Interviewer: The target is a DUF4235 domain-containing protein from Sphingobacteriaceae, possibly one domain of it.
Target sequence: MSFFRNIVPALAGSIALNIIHELARKRSNDVPRVNEIAEEGIEKAWLATGNKPPKRNNLYGIALTSDIVANTAFFRTISGNTPKETWTKGLLLGAAAGIGTLTMTEPLGLDDKPVNRNPKVQALTILYYVVGGLVTAGVYNAINRDEKTEISD
The binder is a 71-residue miniprotein.
Starting binder sequence: GLLELIEEARKLAKESPNRPENEEILDMIVATGDTAKEGIGGDPELVAIVDAVVAIMVKLFIQYLKQENAN

In silico complex, binder last:
């Protein structure tokens, strides 16, 4: 029961992040391409295990699925005893995920240009993850509203 | 403060050769901050945290807009 209360909000936030990412990519080439970082990482992992990398069509789908799963796992930590606490965690963890994507990709040996090539793309990368964190918090608070309802007066 | 940064970003975005797109990006950044404030409520310390996160994004966007306009 409480397991679904944490995972469903996190999945909603991860999906919202992915939707915004995909809509922006359809409109412009000068936006974050988080999928390309995941695609490179997946391809390198396949090669490291002695396997042929997936074909490009499959690689994109695997990258999208992996992004949703990873972000769901991360956003799952967004929870709280009060709505204010949950919203605050959503903001902070979303910002940390965005900033972490900008700062950790290069040290891991991956090409960070898809998310880090100019300040606009950097700002949008942070924005995408903050939106995901806030959607997670909003859904969490909506699902758990009956548990957080207090007798007023 | 943040309002001054947003005003600077909006002026630069209106002068941008990519005006419709850049104004939309700024609108999204501002709307995200407003949504976070609505969820957090009026606690001044938490509002300041929202303002700090928004300011980071706006400062990066101002940097981009100045580079774009210099070209």
């Amino acid at each position: 029961m409480s397991f679904f209360r944490n995972i469903v909000p996190a999945l909603a936030g991860s999906i919202a992040l992915n939707i915004i990412h995909e809509l922006a990519r359809k409109r412009s080439n000068d936006v974050p391409r988080v999928n390309e970082i995941a695609e490179e990482g997946i391809e390198k992992a396949w090669l490291a295990t002695g396997n042929k990398p997936p074909k490009r069509n499959n690689l994109y789908g695997i990258a999208l699925t992996s992004d949703i799963v990873a972000n769901t796992a991360f956003f799952r930590t967004i929870s709280g005893n009060t709505p204010k606490e949950t919203w605050t965690k959503g903001l902070l963890l979303g910002a940390a995920a965005g900033i972490g994507t900008l700062t950790m990709t290069e040290p891991l040996g991956l090409d960070d240009k898809p998310v880090n090539r100019n300040p606009k793309v950097q700002a949008l990368t942070i924005l995408y993850y903050v939106v995901g964190g806030l959607v997670t918090a909003g859904v969490y608070n909506a699902i758990n509203r009956d548990e957080k309802t207090e007798i007023s007066d | 403060g943040l309002l001054e940064l947003i005003e600077e970003a909006r002026k630069l975005a209106k002068e941008s050769p990519n005006r419709p797109e850049n104004e939309e990006i700024l609108d999204m950044i501002v709307a995200t901050g407003d949504t976070a404030k609505e969820g957090i409520g009026g606690d001044p310390e938490l509002v300041a945290i929202v303002d700090a996160v928004v300011a980071i994004m706006v400062k990066l966007f101002i940097q981009y807009l100045k580079q774009e306009n210099a070209n």
Everything said here about structure or binding is inferred by computation; none of it has been observed in an experiment. Start with Ile40, in the binder's helix 2. Assume I40L were introduced. Is binding to the target predicted to drop?

Designer: Yes, and the predicted drop is large, so the working design is unchanged. Ile40 rests against the target's Trp87. With Leu40, the model no longer settles on a reliable placement. Both side chains are greasy and equal in size, so the likely issue is shape: the branch sits at a different point along the chain.

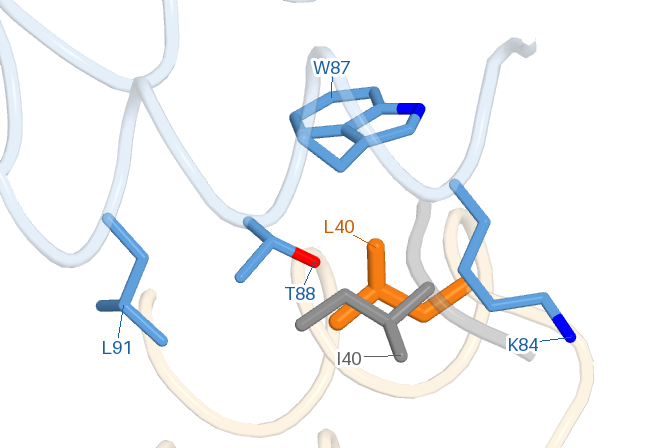
Close-up of I40L, with the old side chain in gray, the new one in orange and target residues Lys84, Trp87, Thr88 and Leu91 in blue. In every panel, a dashed line is a polar contact in that particular model; the description keeps to bonds found in a majority of the models.

Interviewer: Leu60 is in helix 3. Thinking about L60M for the binder. Worth it?

Designer: Probably not; binding is predicted to fall, and the starting sequence remains the working design. Leu60 touches the target's Pro119, Gln122 and Ala123. Met60 is also hydrophobic, but it gives no dependable pose. Its longer, more flexible chain may fit less neatly, though the contacts can't confirm that.

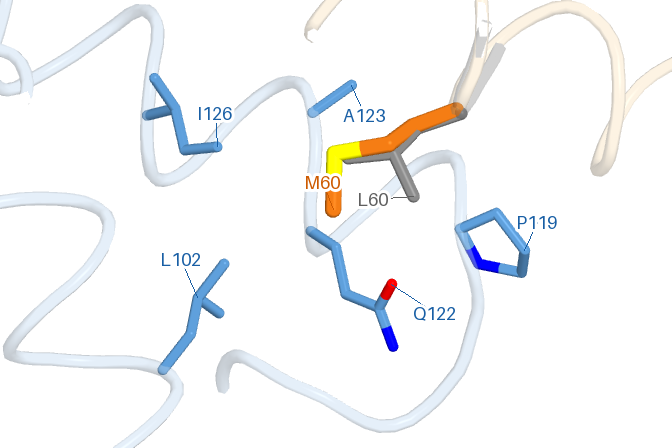
Close-up of L60M near target residues Leu102, Pro119, Gln122, Ala123 and Ile126.

Interviewer: Further back in helix 3 is Val53. Is this binder a worse binder after V53S than the working design is?

Designer: Yes, it is predicted to bind worse, so it isn't carried forward. Val53 lies against the target's Leu91 and Ala95, both nonpolar. Serine is smaller and polar, which probably suits that greasy patch poorly. The model finds no trustworthy position for the variant.

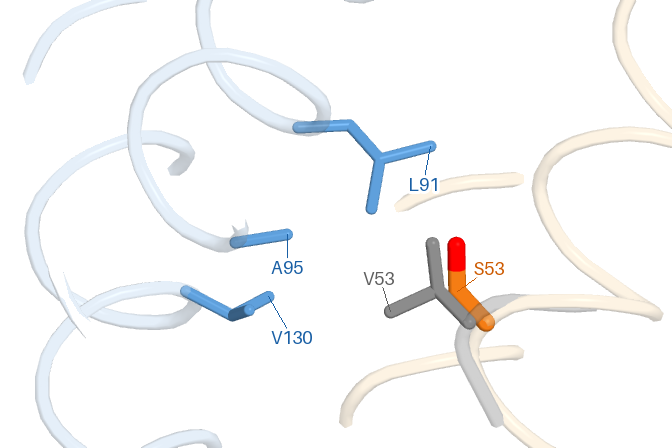
Close-up of V53S, laid onto the earlier design's pose, with target residues Leu91, Ala95 and Val130.

Interviewer: Back to Leu60, with an aromatic ring this time. Would the L60F variant bind the target weaker than the working design, or stronger?

Designer: Weaker, most likely, and by a wide margin in the predictions. The working design keeps Leu60, with its contacts to the target's Pro119, Gln122 and Ala123. Phe60 is bulkier, and the space there may not accommodate the ring. No convincing pose comes out, so that remains an inference.

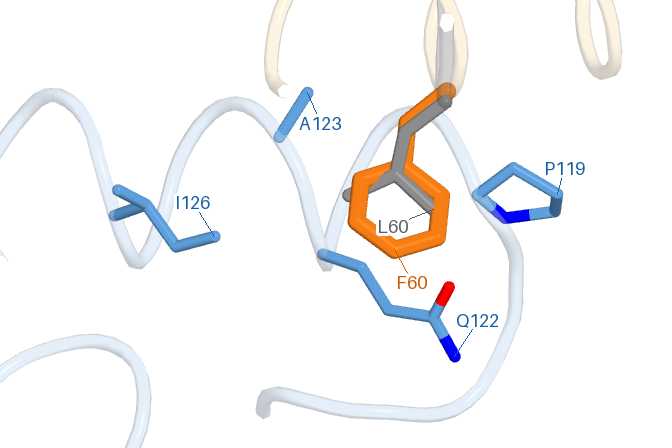
Close-up of L60F near target residues Pro119, Gln122, Ala123 and Ile126.

Interviewer: Next door is Phe61, also in helix 3. Assume F61K were introduced. Is binding predicted to drop?

Designer: Yes, steeply, according to the predictions, and the substitution is dropped. Phe61 lies against the target's Lys120. Lys61 would bring a second positive charge towards that lysine, and like charges repel, which plausibly explains the loss of a reliable pose.

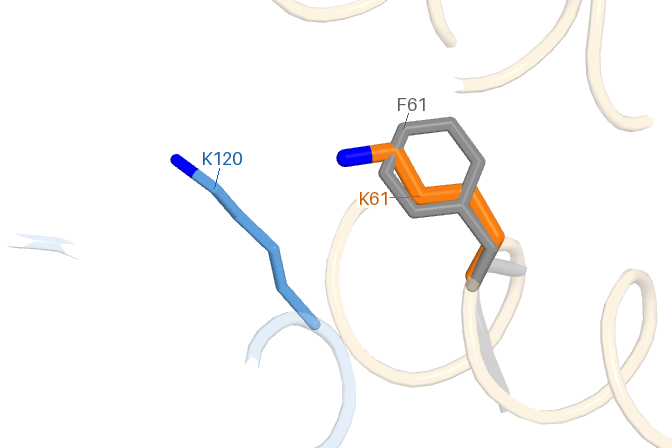
Close-up of F61K, laid onto the earlier design's pose, with target residue Lys120.

Interviewer: Glu38 is in helix 2. Is E38K worth making?

Designer: Not for binding; no real change is expected, and the working design keeps Glu38. Neither the glutamate nor the lysine holds a steady contact with the target. Even a full charge reversal seems to matter little there, presumably because the target is out of reach.

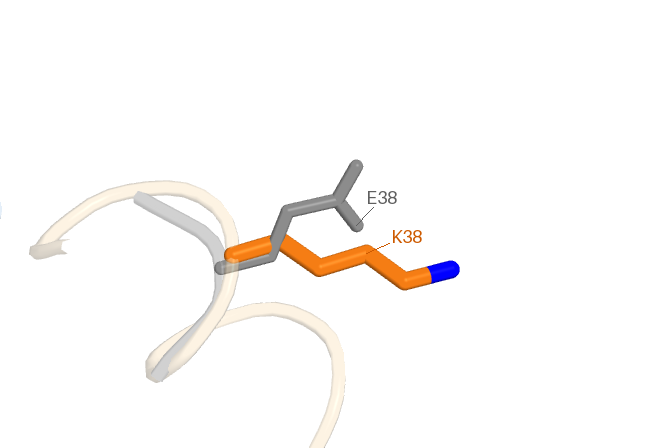
Close-up of E38K, with no target residue near enough to be drawn.

Interviewer: Now Met57, in the middle of helix 3. Is the binder a worse one with M57F than the working design is?

Designer: Yes, much worse by prediction, so Met57 stays. It nestles against the target's Ile126 and Leu127. Phe57 is still hydrophobic, but its ring is rigid where methionine is flexible, and it may not fit the same space. The model can't place this variant with confidence.

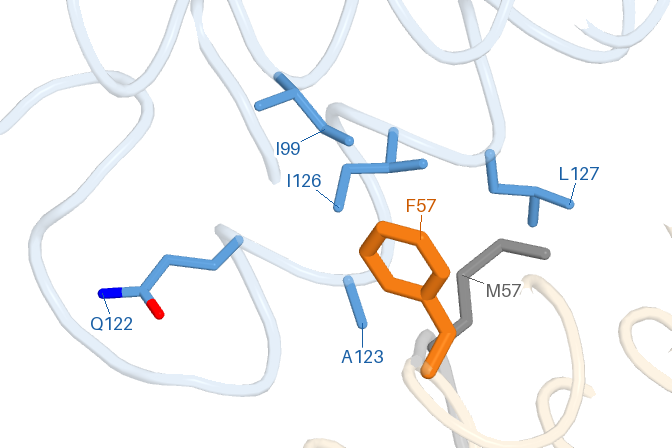
Close-up of M57F, laid onto the earlier design's pose, with target residues Ile99, Gln122, Ala123, Ile126 and Leu127.

Interviewer: Here are two substitutions together in helix 3: I49Y/Q63E. Would that variant bind weaker than the working design, or stronger?

Designer: Stronger, most likely, and the predicted gain is large. I49Y/Q63E becomes the working design. Ile49 only grazes the target's Leu91 and Leu92, whereas Tyr49 makes a firmer contact with Leu92, perhaps because it is larger. Residue 63 touches the target's Pro119 both before and after. The two changes arrive together, so neither can claim the gain.

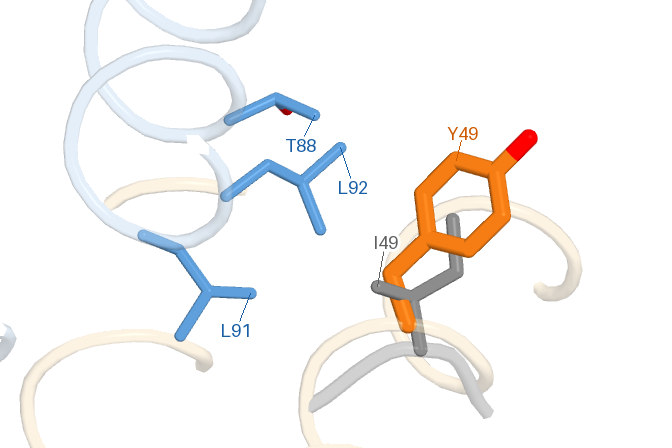
Close-up of I49Y, from the I49Y/Q63E design, with target residues Thr88, Leu91 and Leu92.

Interviewer: On that new background, return to position 60. Assume L60K were introduced. Is binding predicted to drop?

Designer: No, it's predicted to rise clearly, and L60K joins the working design. Leu60 sits on the target's Gln122 and Ala123. Lys60 hydrogen-bonds to Gln122 and also rests against Gln122 and Ile126. A plausible reading is that lysine's long chain keeps some greasy contact while its polar end satisfies the glutamine, something leucine, methionine and phenylalanine can't do.

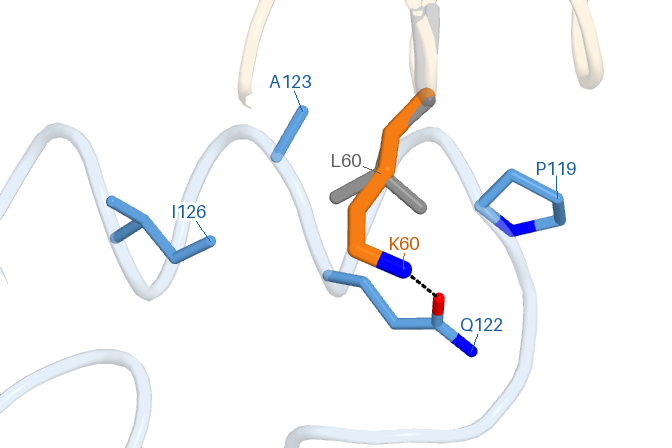
Close-up of L60K near target residues Pro119, Gln122, Ala123 and Ile126.

Interviewer: Tyr64 is one turn further along helix 3. Is Y64D worth it?

Designer: Probably not; a large fall in binding is predicted, and Tyr64 is retained. It covers the target's Asn118, Pro119 and Lys120. An aspartate could in principle attract Lys120, but it is far smaller and has no ring, so much of that covering surface would go. No reliable pose survives the change.

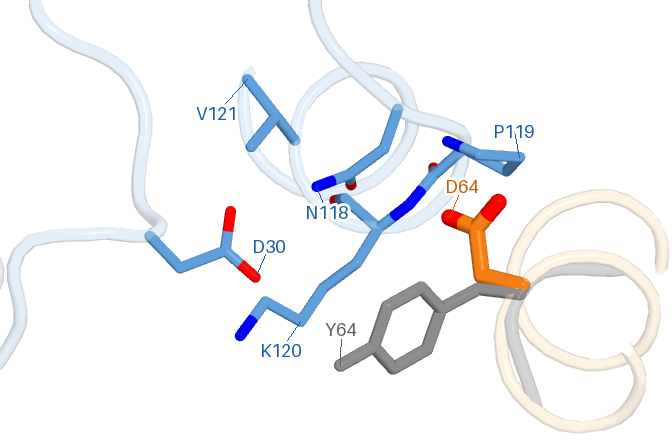
Close-up of Y64D, laid onto the earlier design's pose, with target residues Asp30, Asn118, Pro119, Lys120 and Val121.

Interviewer: Another pair: E21D in helix 2 with M57I in helix 3. Is E21D/M57I a worse binder than the working design?

Designer: Yes, far worse in the predictions, and neither substitution is kept. Glu21 forms a salt bridge with the target's Lys120, and Met57 contacts Ile126 and Leu127. Asp21 keeps the charge on a shorter chain, which may not reach as well; Ile57 is branched and less flexible. With no dependable pose and two changes at once, the blame can't be divided.

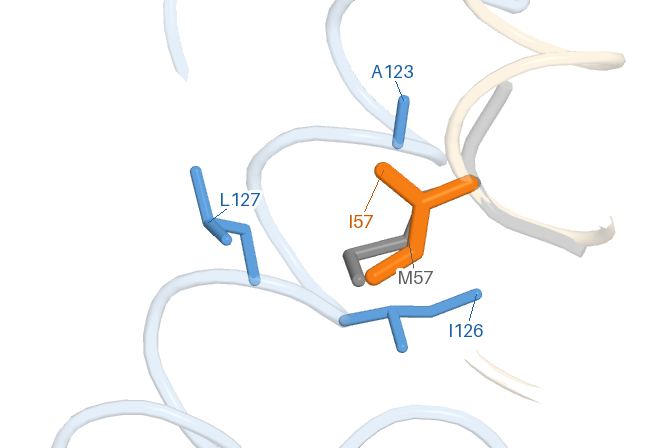
Close-up of M57I, from the E21D/M57I variant, with target residues Ala123, Ile126 and Leu127.

Interviewer: Ala36 in helix 2 is already small. Would A36G make the binder weaker than the working design, or stronger?

Designer: Weaker, most likely, and by a lot. The working design holds on to Ala36, which sits against the target's Leu134. Gly36 has no side chain, so only a faint contact remains. Phe61 also loses its contact with Lys120, and Tyr64 loses Asn118. Glycine is known to loosen helices, which might account for such distant effects.

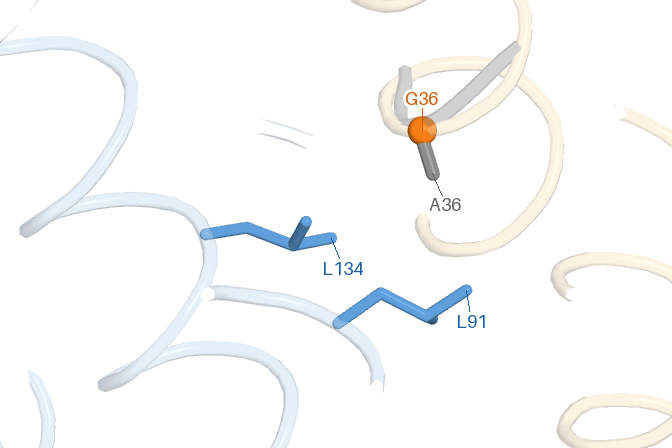
Close-up of A36G near target residues Leu91 and Leu134.

Interviewer: Tyr49 came in as part of a pair. Assume Y49S were introduced. Is binding predicted to drop?

Designer: No, it's predicted to stay about level, so the working design keeps Tyr49. The tyrosine touches the target's Thr88 and Leu92; Ser49 merely brushes Leu91 and Leu92. Ile40 picks up a contact with Thr88, which may compensate. Tyrosine's bulk therefore doesn't look essential here, though this doesn't test a return to isoleucine.

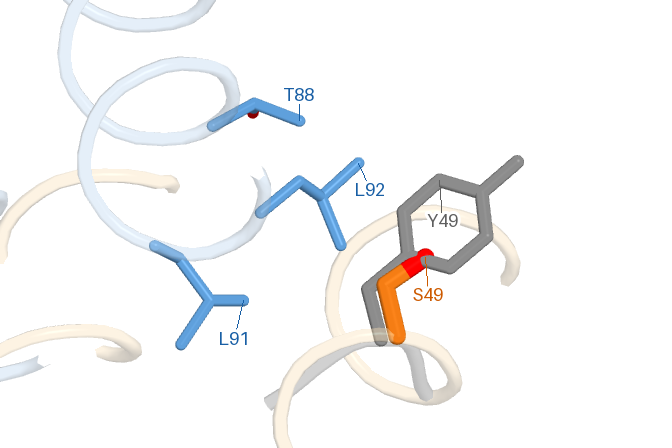
Close-up of Y49S near target residues Thr88, Leu91 and Leu92.

Interviewer: Consider L46E/V53S, both in helix 3. Worth it?

Designer: Probably not; binding is predicted to fall sharply, and both original residues stay. Leu46 lies along the target's Lys84, and Val53 along Leu91 and Ala95. Glu46 could suit a lysine by charge, but Ser53 again puts a polar group against nonpolar residues. V53S alone was also predicted to be worse, on the starting background, so it may contribute here. The effect of L46E can't be isolated.

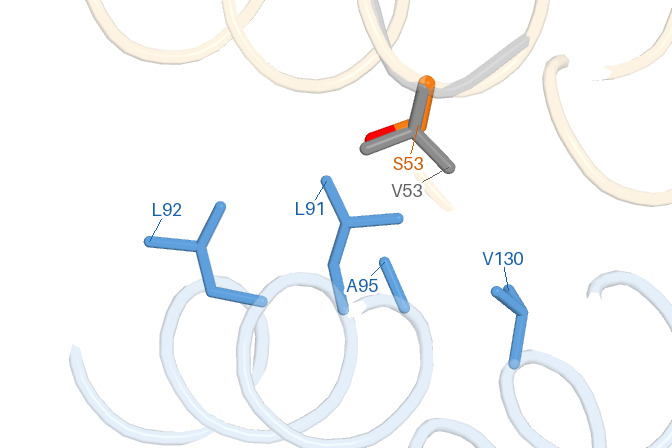
Close-up of V53S, from the L46E/V53S variant, with target residues Leu91, Leu92, Ala95 and Val130.

Interviewer: Gln67 is near the end of helix 3. Is the binder worse after Q67I than the working design is?

Designer: No, it is predicted to bind better, by a clear step, and Q67I is carried forward. The contacts don't explain why. Gln67 touches the target's Pro119, while Ile67 has no steady contact at all. A salt bridge between the binder's Asp43 and the target's Lys84 appears, but it is far along the chain from residue 67, and linking the two would be a guess.

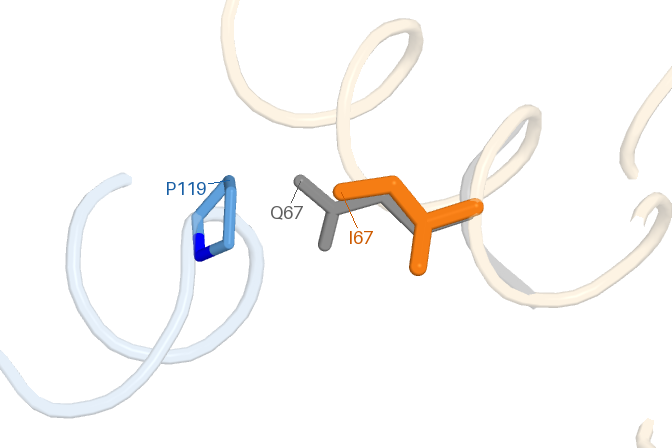
Close-up of Q67I near target residue Pro119.

Interviewer: And Asn22, in helix 2? Would N22D bind the target weaker than the working design, or stronger?

Designer: Weaker, most likely, so Asn22 stays. Both Asn22 and Asp22 only skim the target's Lys120, so the added negative charge gains no firm partner. Elsewhere, Tyr49 gains Thr88, but the Asp43 salt bridge to Lys84 and Tyr64's contact with Asn118 disappear. Those losses fit the result, though why this substitution would cause them is unclear.

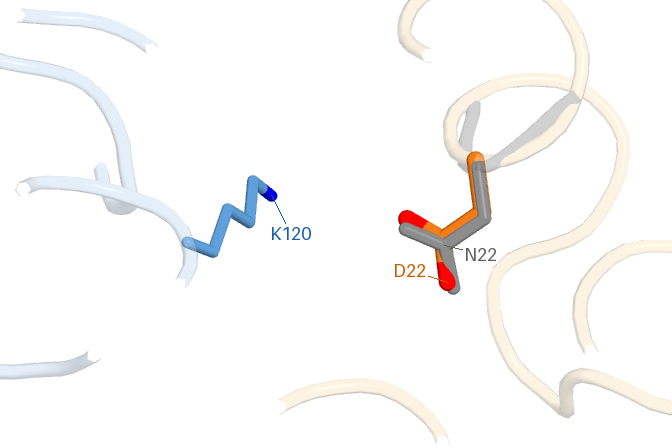
Close-up of N22D near target residue Lys120.

Interviewer: Which design stands at the end?

Designer: The one carrying I49Y, Q63E, L60K and Q67I. It is predicted to bind far better than the starting design, with a confident modelled interface.
Final binder sequence: GLLELIEEARKLAKESPNRPENEEILDMIVATGDTAKEGIGGDPELVAYVDAVVAIMVKKFIEYLKIENAN

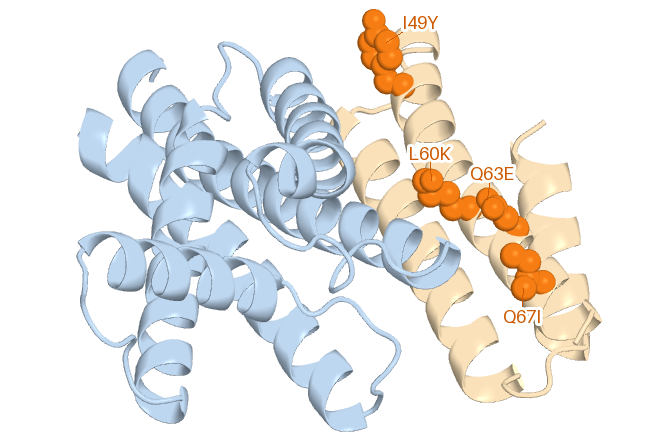
The whole final complex, with the target in pale blue, the binder in pale orange and the side chains that differ from the start as orange spheres.

Interviewer: So what does this target want from a binder?

Designer: The predictions favor two helices presenting a fitted, mostly greasy face with polar groups at chosen points. In helix 3, Val53 should stay nonpolar against Leu91 and Ala95, and Met57 should stay flexible against Ile126 and Leu127: phenylalanine fails there, while isoleucine was tried only alongside E21D. Phe61 and Tyr64 should keep their aromatic rings around Pro119 and Lys120. In helix 2, Ile40 and Ala36 tolerate little, even when the replacement looks similar.

Interviewer: And the polar positions?

Designer: Position 60 favors lysine, which can reach Gln122; the hydrophobic replacements for leucine did worse. Glu21 and Glu24 pair with the target's Lys120 and Arg27, and Asp43 with Lys84. Those pairings make chemical sense, but no substitution tests any of them alone. More negative charge isn't automatically better, as N22D suggests.

Interviewer: Where is there freedom, and what should be avoided?

Designer: Position 38 looks free, and 49 accepts serine as readily as tyrosine. Ile67 helps for reasons the contacts don't show, and Glu63's share is unknown. Avoid polar residues on the greasy patch, a positive charge at 61, glycine at 36, and the assumption that a similar side chain will fit.